# A helical minibinder against a bacterial GCN5 family acetyltransferase

A loop histidine, met by several hydrophobic binder side chains, marks this site on a bacterial GCN5 family acetyltransferase. Around it lie a tyrosine, several arginines and a proline-rich loop. All structures here are computed, and each effect on binding is a judgment drawn from how a structure prediction model scores the interface, not a measurement.

Target sequence: MEWRKDGFMISDERARVKIDTVAHLLAGTHWGYRRPRPVVEKLVENSFCFSLFRNNEQVGFARVVTDHTVFSWLSDLVITPELRGRGLGRWLLQCILNHPAVSGAQFVLQTRDAHHLYESFGFQRSDKFMTRPGSNPKPPGPPESVHPDTSL

Starting binder, 93 residues: SLEGMSKAERNLLLGGVTPKDVQDYKDFVRELFEELKEFKKDHPKLSKKQKKLIKKINKLLKQMIKAAEDADIDEYDDLKDKFDVAFSRAVHA

Predicted starting complex, target first:
Amino acid sequence: MEWRKDGFMISDERARVKIDTVAHLLAGTHWGYRRPRPVVEKLVENSFCFSLFRNNEQVGFARVVTDHTVFSWLSDLVITPELRGRGLGRWLLQCILNHPAVSGAQFVLQTRDAHHLYESFGFQRSDKFMTRPGSNPKPPGPPESVHPDTSL
Amino acid sequence: SLEGMSKAERNLLLGGVTPKDVQDYKDFVRELFEELKEFKKDHPKLSKKQKKLIKKINKLLKQMIKAAEDADIDEYDDLKDKFDVAFSRAVHA
């Protein structure tokens, strides 16, 4: 599927994902700073990916780990810094949450400081989830919510 | 009246931010300070541009703690966006 708005395009096609660009975008985040390219390749291969483009340049990314039926986990939502504050992250999030391949499932995410943003999209806090640290000394972190756009 | 209240008290009352949220945000900012220390450790030869960006990041993180203590989510979010930009520039400089 493909969505277009104001010279931007969102695609759900894995083949459009530019691995070097995604690695660069994630490397500029505090949660993806130390994520090597082979790890990014594995994450892309094992996720339902969404890519944001300006013309033919990838400027944003997100991924959903999903069984397409009962469970979806939103991860690695990132917009290039130069384009933040324009509503692009909110638009990407809207396209993801409404996508027929994933929207019927329970959606979960982790956030350290963007609870109010995600609550505005209908997320609710829950005390029913447990976590266990990975055995990898430096695991790829769960997504910290990037503030896709706090400006209205 | 809200005039007899601190900024934190007004924001907690009006904004739906809990005292637990305030503590969690402060703990997260402390973790961001640790991430910055690890970045500096990994890059012993920083450019002049990177040194300037690191000073800006330190100032932003201090301001984020204050915004969290005030339960000022709008200010916190604005500062976090600036942190994200500065951190990205420092990593890619």

That histidine is the target's His30, which the binder faces with helices 2 and 4. Every mutation is in the binder, and each candidate is built from and compared with the incumbent, the best design so far.

## Val17Ala/Tyr25Glu/Ile73Lys

Val17 rests on the target's His116, Ile73 grazes it, and Tyr25 lies against the target's Asp113. The candidate is far inferior by the score and has no reliable pose. A glutamate beside Asp113 may be repelled, although lost hydrophobic contact at His116 could also contribute.

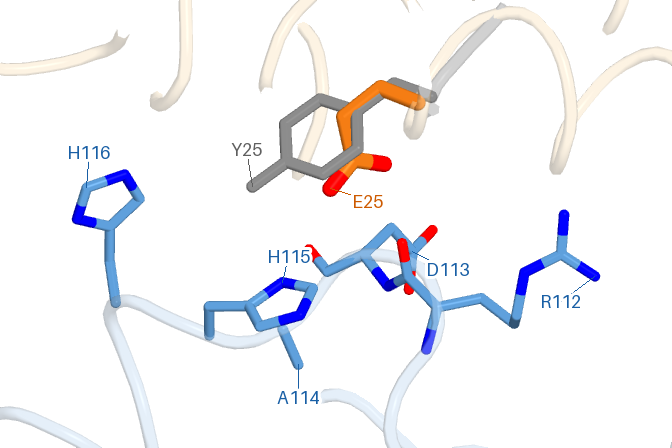
Tyr25Glu overlaid on the incumbent's pose near target Arg112, Asp113 and His116, with the old side chain gray, the new one orange and target residues blue. Each close-up shows one of several predicted models, with close polar atoms joined by dashes; a bond that most other predictions lack is treated as absent in the text.

## Gly16Tyr/Asp27Trp/Val91Gln

Gly16 and Asp27 only brush the target's His116 and Arg112, respectively, while Val91 packs against its Tyr33. The prediction puts this candidate far behind, without a dependable placement. Two bulky rings and a polar replacement for valine are all possible causes.

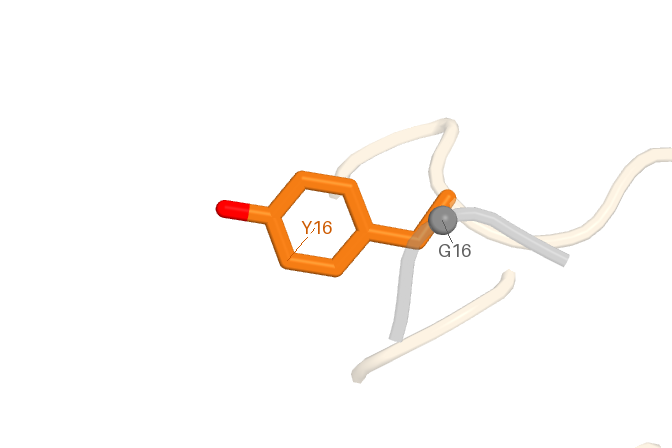
Gly16Tyr overlaid on the incumbent's pose, with no target residue near enough to draw.

## Glu31Leu/Phe87Tyr/Ser88Asp

Glu31 forms a salt bridge with target Arg112, Phe87 lies on target Thr29, His30 and Tyr33, and Ser88 sits against target Gly28. By the score, the result is greatly inferior, and its pose is uncertain. Leucine cannot keep the salt bridge, and the added hydroxyl and carboxylate may be hard to accommodate.

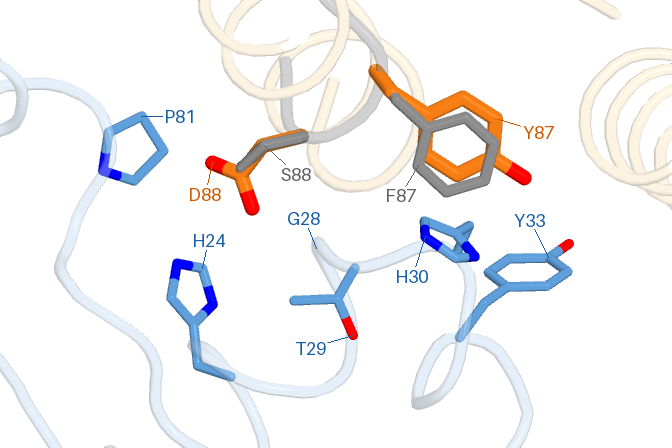
Phe87Tyr and Ser88Asp overlaid on the incumbent's pose beside target Gly28, Thr29, His30 and Tyr33.

## Phe28Met/Phe39Leu/Val85Ile

Phe28 spans the target's His30, Arg112, Asp113 and Glu144. Phe39 lightly touches target Tyr33, and Val85 meets target Pro81. The candidate comes out far behind in the prediction, with no trustworthy pose. All three positions stay hydrophobic, which suggests that shape matters too.

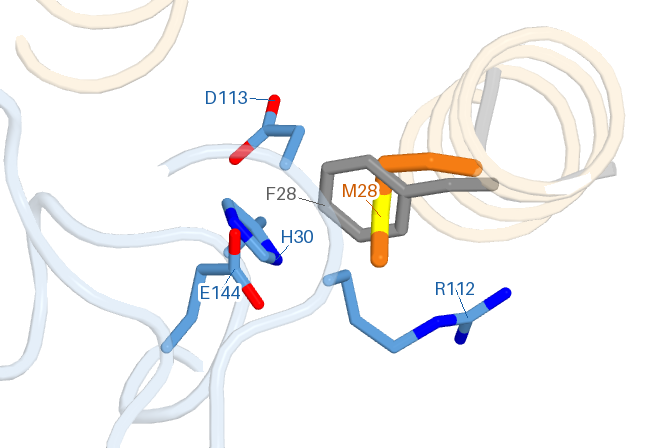
Phe28Met overlaid on the incumbent's pose among target His30, Arg112, Asp113 and Glu144.

## Phe28Glu/Glu38Asp/His92Asn

Phe28 covers the patch at target His30 and Asp113, and Glu38 skims target Arg34. His92 hydrogen-bonds to the backbone of target His24 and packs against that residue, Ala27 and Gly28. This combination is much inferior by the score and cannot be placed reliably. It removes two well-packed rings and brings an acid toward Asp113, either of which might explain the drop.

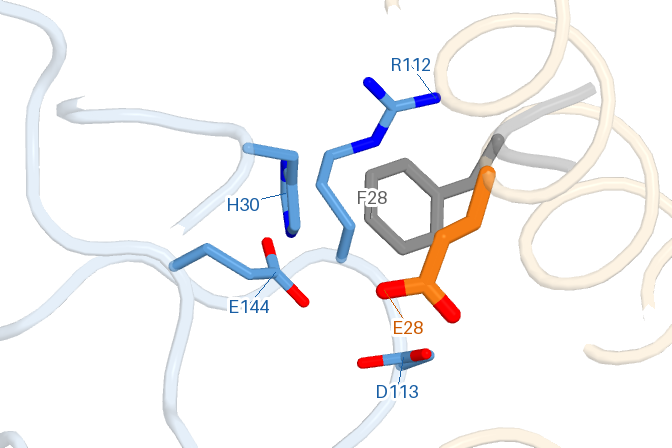
Phe28Glu overlaid on the incumbent's pose near target His30, Arg112, Asp113 and Glu144.

## Gly15Lys

Gly15, in helix 1, has no persistent contact with the target. The candidate comes out ahead in the prediction and becomes the incumbent.

Lys15 has no lasting contact either. Elsewhere, binder Phe83 now meets target His30 and binder Val91 meets target Gly28, while binder Asp81 loses its hydrogen bond to target Thr150. Lysine favors a helix more than glycine does, so the benefit may be indirect.

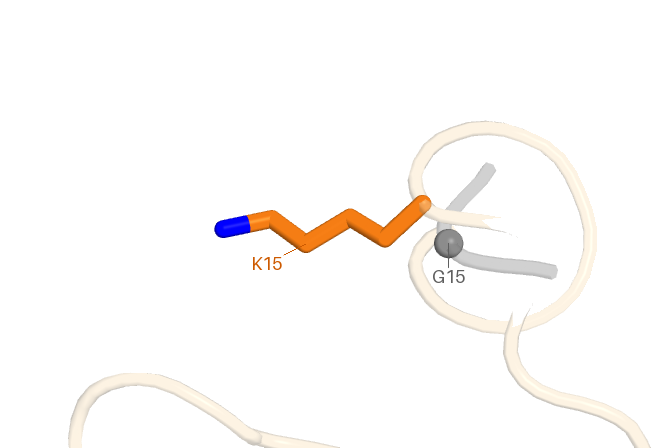
Gly15Lys, with no target residue near enough to draw.

## Ala90Leu

Ala90, in helix 4, makes no steady target contact. The score leaves this candidate about level, and it is not kept. Leu90 also stays clear of the target. The recently gained contacts of binder Phe83 and Val91 disappear at no evident cost, so they may not explain the previous improvement.

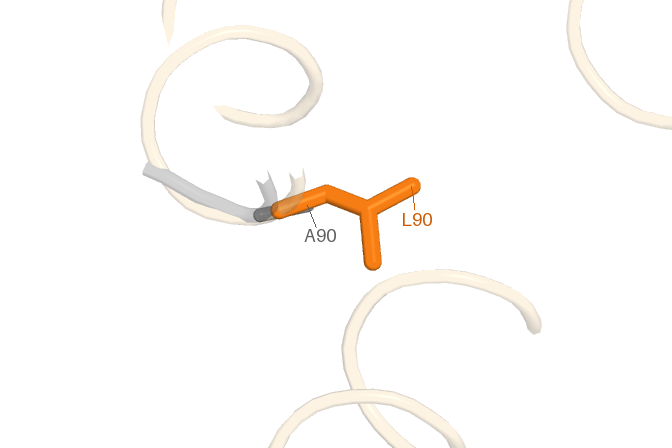
Ala90Leu, with no target residue in drawing range.

## Glu69Asp

Glu69 lies in helix 3, outside the interface. The prediction is essentially unchanged, and the incumbent stays. Asp69 keeps the charge and likewise makes no steady contact, which probably explains the tolerance.

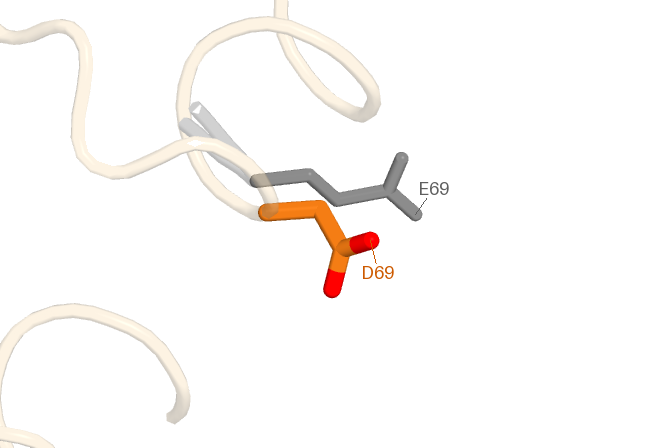
Glu69Asp, with no target residue close enough to show.

## Ser88Met/Val91Leu/His92Tyr

Ser88 and Val91 both rest on target Gly28, with Ser88 adding a backbone-to-backbone hydrogen bond. His92 bonds to the backbone of target His24. The candidate falls far behind in the prediction, lacking a credible pose. All three side chains grow, plausibly pushing helix 4 off a closely fitting surface.

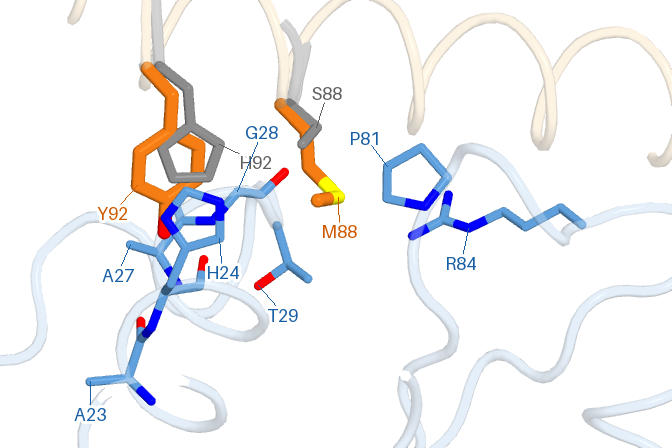
His92Tyr and Ser88Met overlaid on the incumbent's pose beside target His24, Ala27 and Gly28.

## Phe83Leu

Phe83 packs against target His30. Its replacement is far inferior by the score, and the pose becomes uncertain. The contact alone does not explain this, since Ala90Leu loses it harmlessly. The ring may instead support the binder's own helix packing.

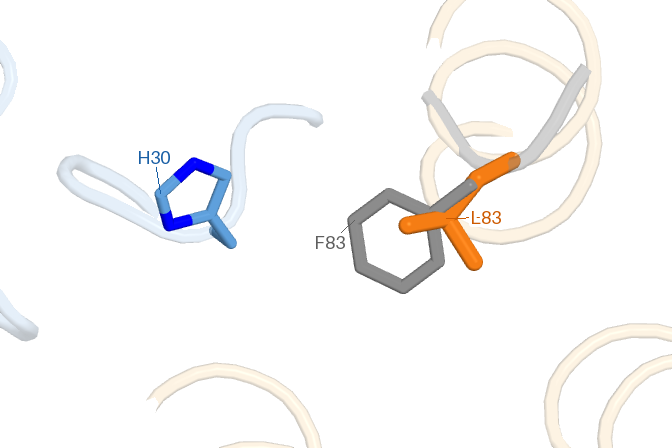
Phe83Leu overlaid on the incumbent's pose beside target His30.

## Asp77Gln

Asp77, in helix 4, lies against target Thr150. The mutation comes out far behind in the prediction, with no dependable pose. Glutamine is both longer and uncharged, and this candidate cannot distinguish the two effects.

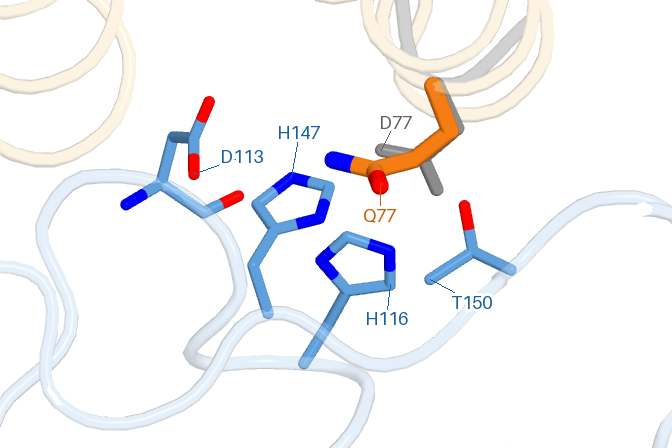
Asp77Gln overlaid on the incumbent's pose near target Asp113, His116, His147 and Thr150.

## Asp24Met

Asp24, in helix 2, only grazes target Arg112. The score rates the candidate far inferior, and no reliable placement emerges. So light a contact hardly accounts for this, though a negative charge near the arginine may help at a distance.

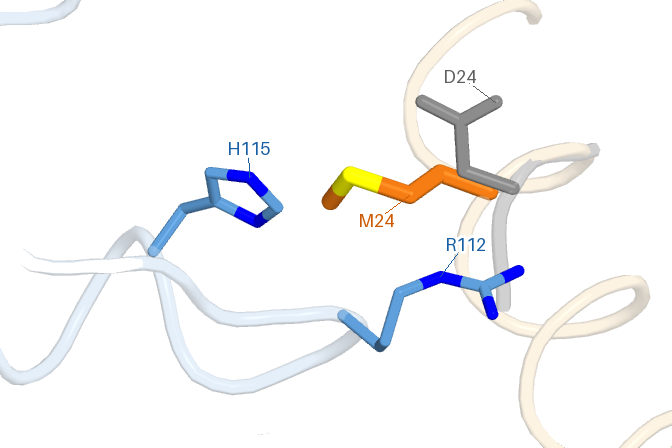
Asp24Met overlaid on the incumbent's pose near target Arg112 and His115.

## Phe28Glu/Lys80Phe/His92Leu

Phe28 lies on target His30, Arg112 and Asp113. Lys80 forms a salt bridge with that aspartate and a hydrogen bond to target His147, while His92 bonds to the backbone of target His24. The prediction places the candidate far behind, its pose unresolved. Asp113 would lose a positive partner and gain an acidic neighbor, and leucine cannot supply the histidine's side-chain hydrogen bond.

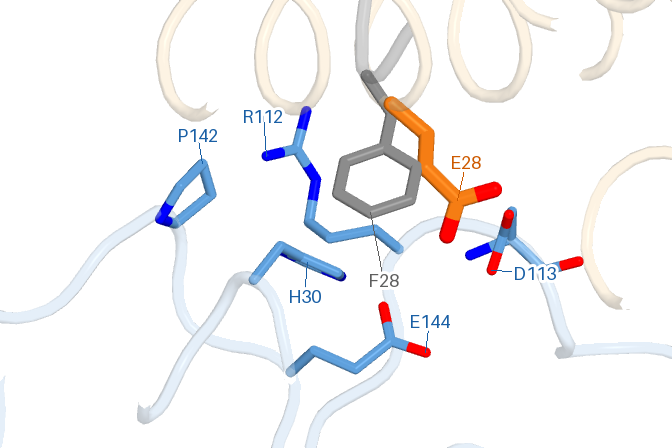
Phe28Glu overlaid on the incumbent's pose among target His30, Arg112, Asp113, Pro142 and Glu144.

## Glu35Leu/Glu69Asp/Asp77Asn

Glu35 forms a salt bridge with target Arg34 and touches target Pro142. Glu69 is outside the interface, and Asp77 rests on target Thr150. The candidate is far superior by the score, and all three mutations are carried forward.

Leu35 packs against the target's His30, Tyr33, Pro140 and Gly141. Asn77 only brushes target Asp113 and Thr150, and Asp69 still makes no steady contact. Binder Asp81 regains its hydrogen bond to Thr150, Phe87 reaches target Gly28, and Val91 returns to Tyr33. Binder Ile73, Phe83 and Asp84 lose their respective contacts with target His116, His30 and Arg84.

Nonpolar packing among these rings plausibly outweighs an exposed salt bridge. However, only Glu69Asp has been tested alone, with no clear effect, so credit cannot be divided between Leu35 and Asn77. Because asparagine is also uncharged, the earlier trouble with Gln77 may reflect its length.

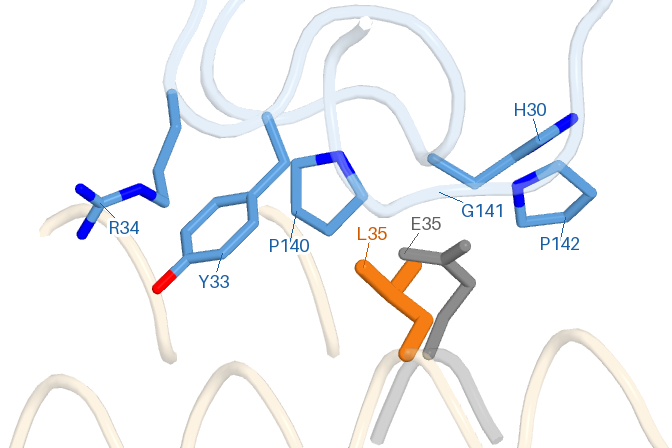
Glu35Leu among target His30, Tyr33, Arg34, Pro140, Gly141 and Pro142.

## Val17Leu/Phe28Leu/Asp84Glu

Val17 now has no steady target contact. Phe28 packs against target His30, Arg112, Asp113 and Pro142, and Asp84 hydrogen-bonds to target His147. This candidate comes out far behind in the prediction and has no convincing pose. Leucine may cover the phenylalanine's patch poorly, and a longer acid may misalign the hydrogen bond.

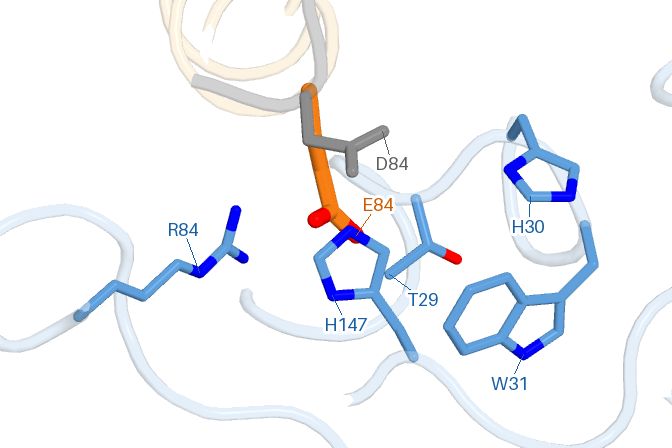
Asp84Glu overlaid on the incumbent's pose near target His30, Arg84 and His147.

## His43Asn

His43, in a loop, just reaches target Tyr33. The two designs are about even by the score, so the incumbent remains. Asn43 touches Tyr33 just as lightly, and binder Val91 loses a contact with target Ala27. This peripheral position appears to contribute little.

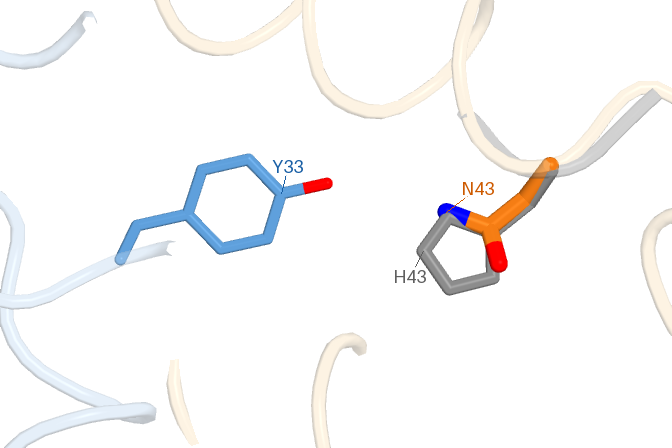
His43Asn beside target Tyr33.

## Asp21Gln/Ser88Leu/His92Tyr

Asp21 forms a salt bridge with target Arg125, Ser88 sits on target Gly28, and His92 bonds to the backbone of target His24. The candidate is greatly inferior by the score, with no secure placement. Losing the charge pair and crowding the surface near Gly28 are both plausible causes.

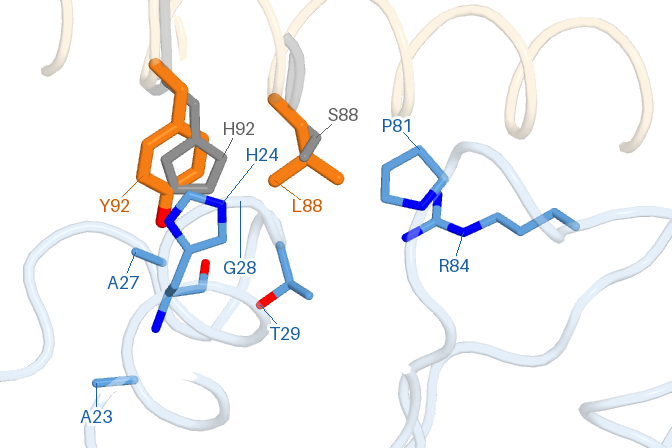
His92Tyr and Ser88Leu overlaid on the incumbent's pose near target His24, Ala27 and Gly28.

## The resulting design

The best design carries Gly15Lys/Glu35Leu/Glu69Asp/Asp77Asn. It comes out far ahead of the start in the prediction, and its interface is modelled with confidence.

Final sequence: SLEGMSKAERNLLLKGVTPKDVQDYKDFVRELFELLKEFKKDHPKLSKKQKKLIKKINKLLKQMIKAADDADIDEYNDLKDKFDVAFSRAVHA

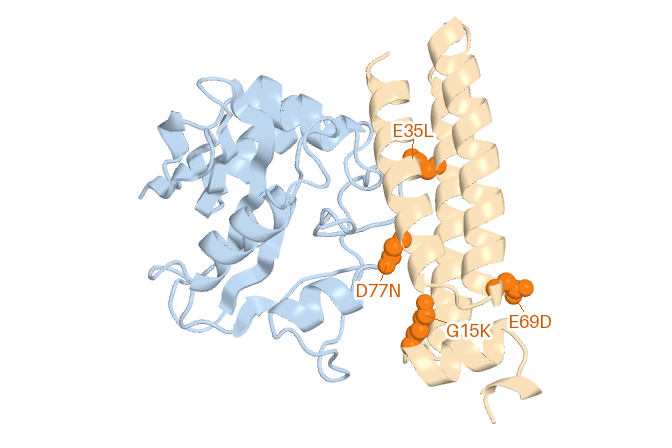
The final complex, with the target pale blue, the binder pale orange and side chains that differ from the start as orange spheres.

## What the target wants from a binder

The predictions favor hydrophobic cover around the target's His30, Tyr33 and Pro140 to Pro142, supplied by binder Phe28, Leu32, Leu35, Phe39 and Phe87. Near target His24 to Gly28, they favor a small residue at binder position 88, valine at 91 and a hydrogen-bonding histidine at 92. These preferences are inferred from candidates with several mutations, so none is established individually.

Around this center, binder Asp21, Glu31 and Asp42 pair with target Arg125, Arg112 and Arg34, respectively. Binder Tyr25 and Tyr76 meet target Asp113, binder Asp81 bonds to target Thr150 and Ser151, and binder Asp84 bonds to target His147.

Single mutations support lysine over glycine at binder position 15 and argue against Met24, Gln77 and Leu83, favoring an acid at 24, a short polar residue at 77 and an aromatic ring at 83. Binder positions 43, 69 and 90 tolerate the changes tried. More tentatively, the predictions discourage replacing binder Phe28, adding acids beside target Asp113, and adding bulk or charge against target Gly28.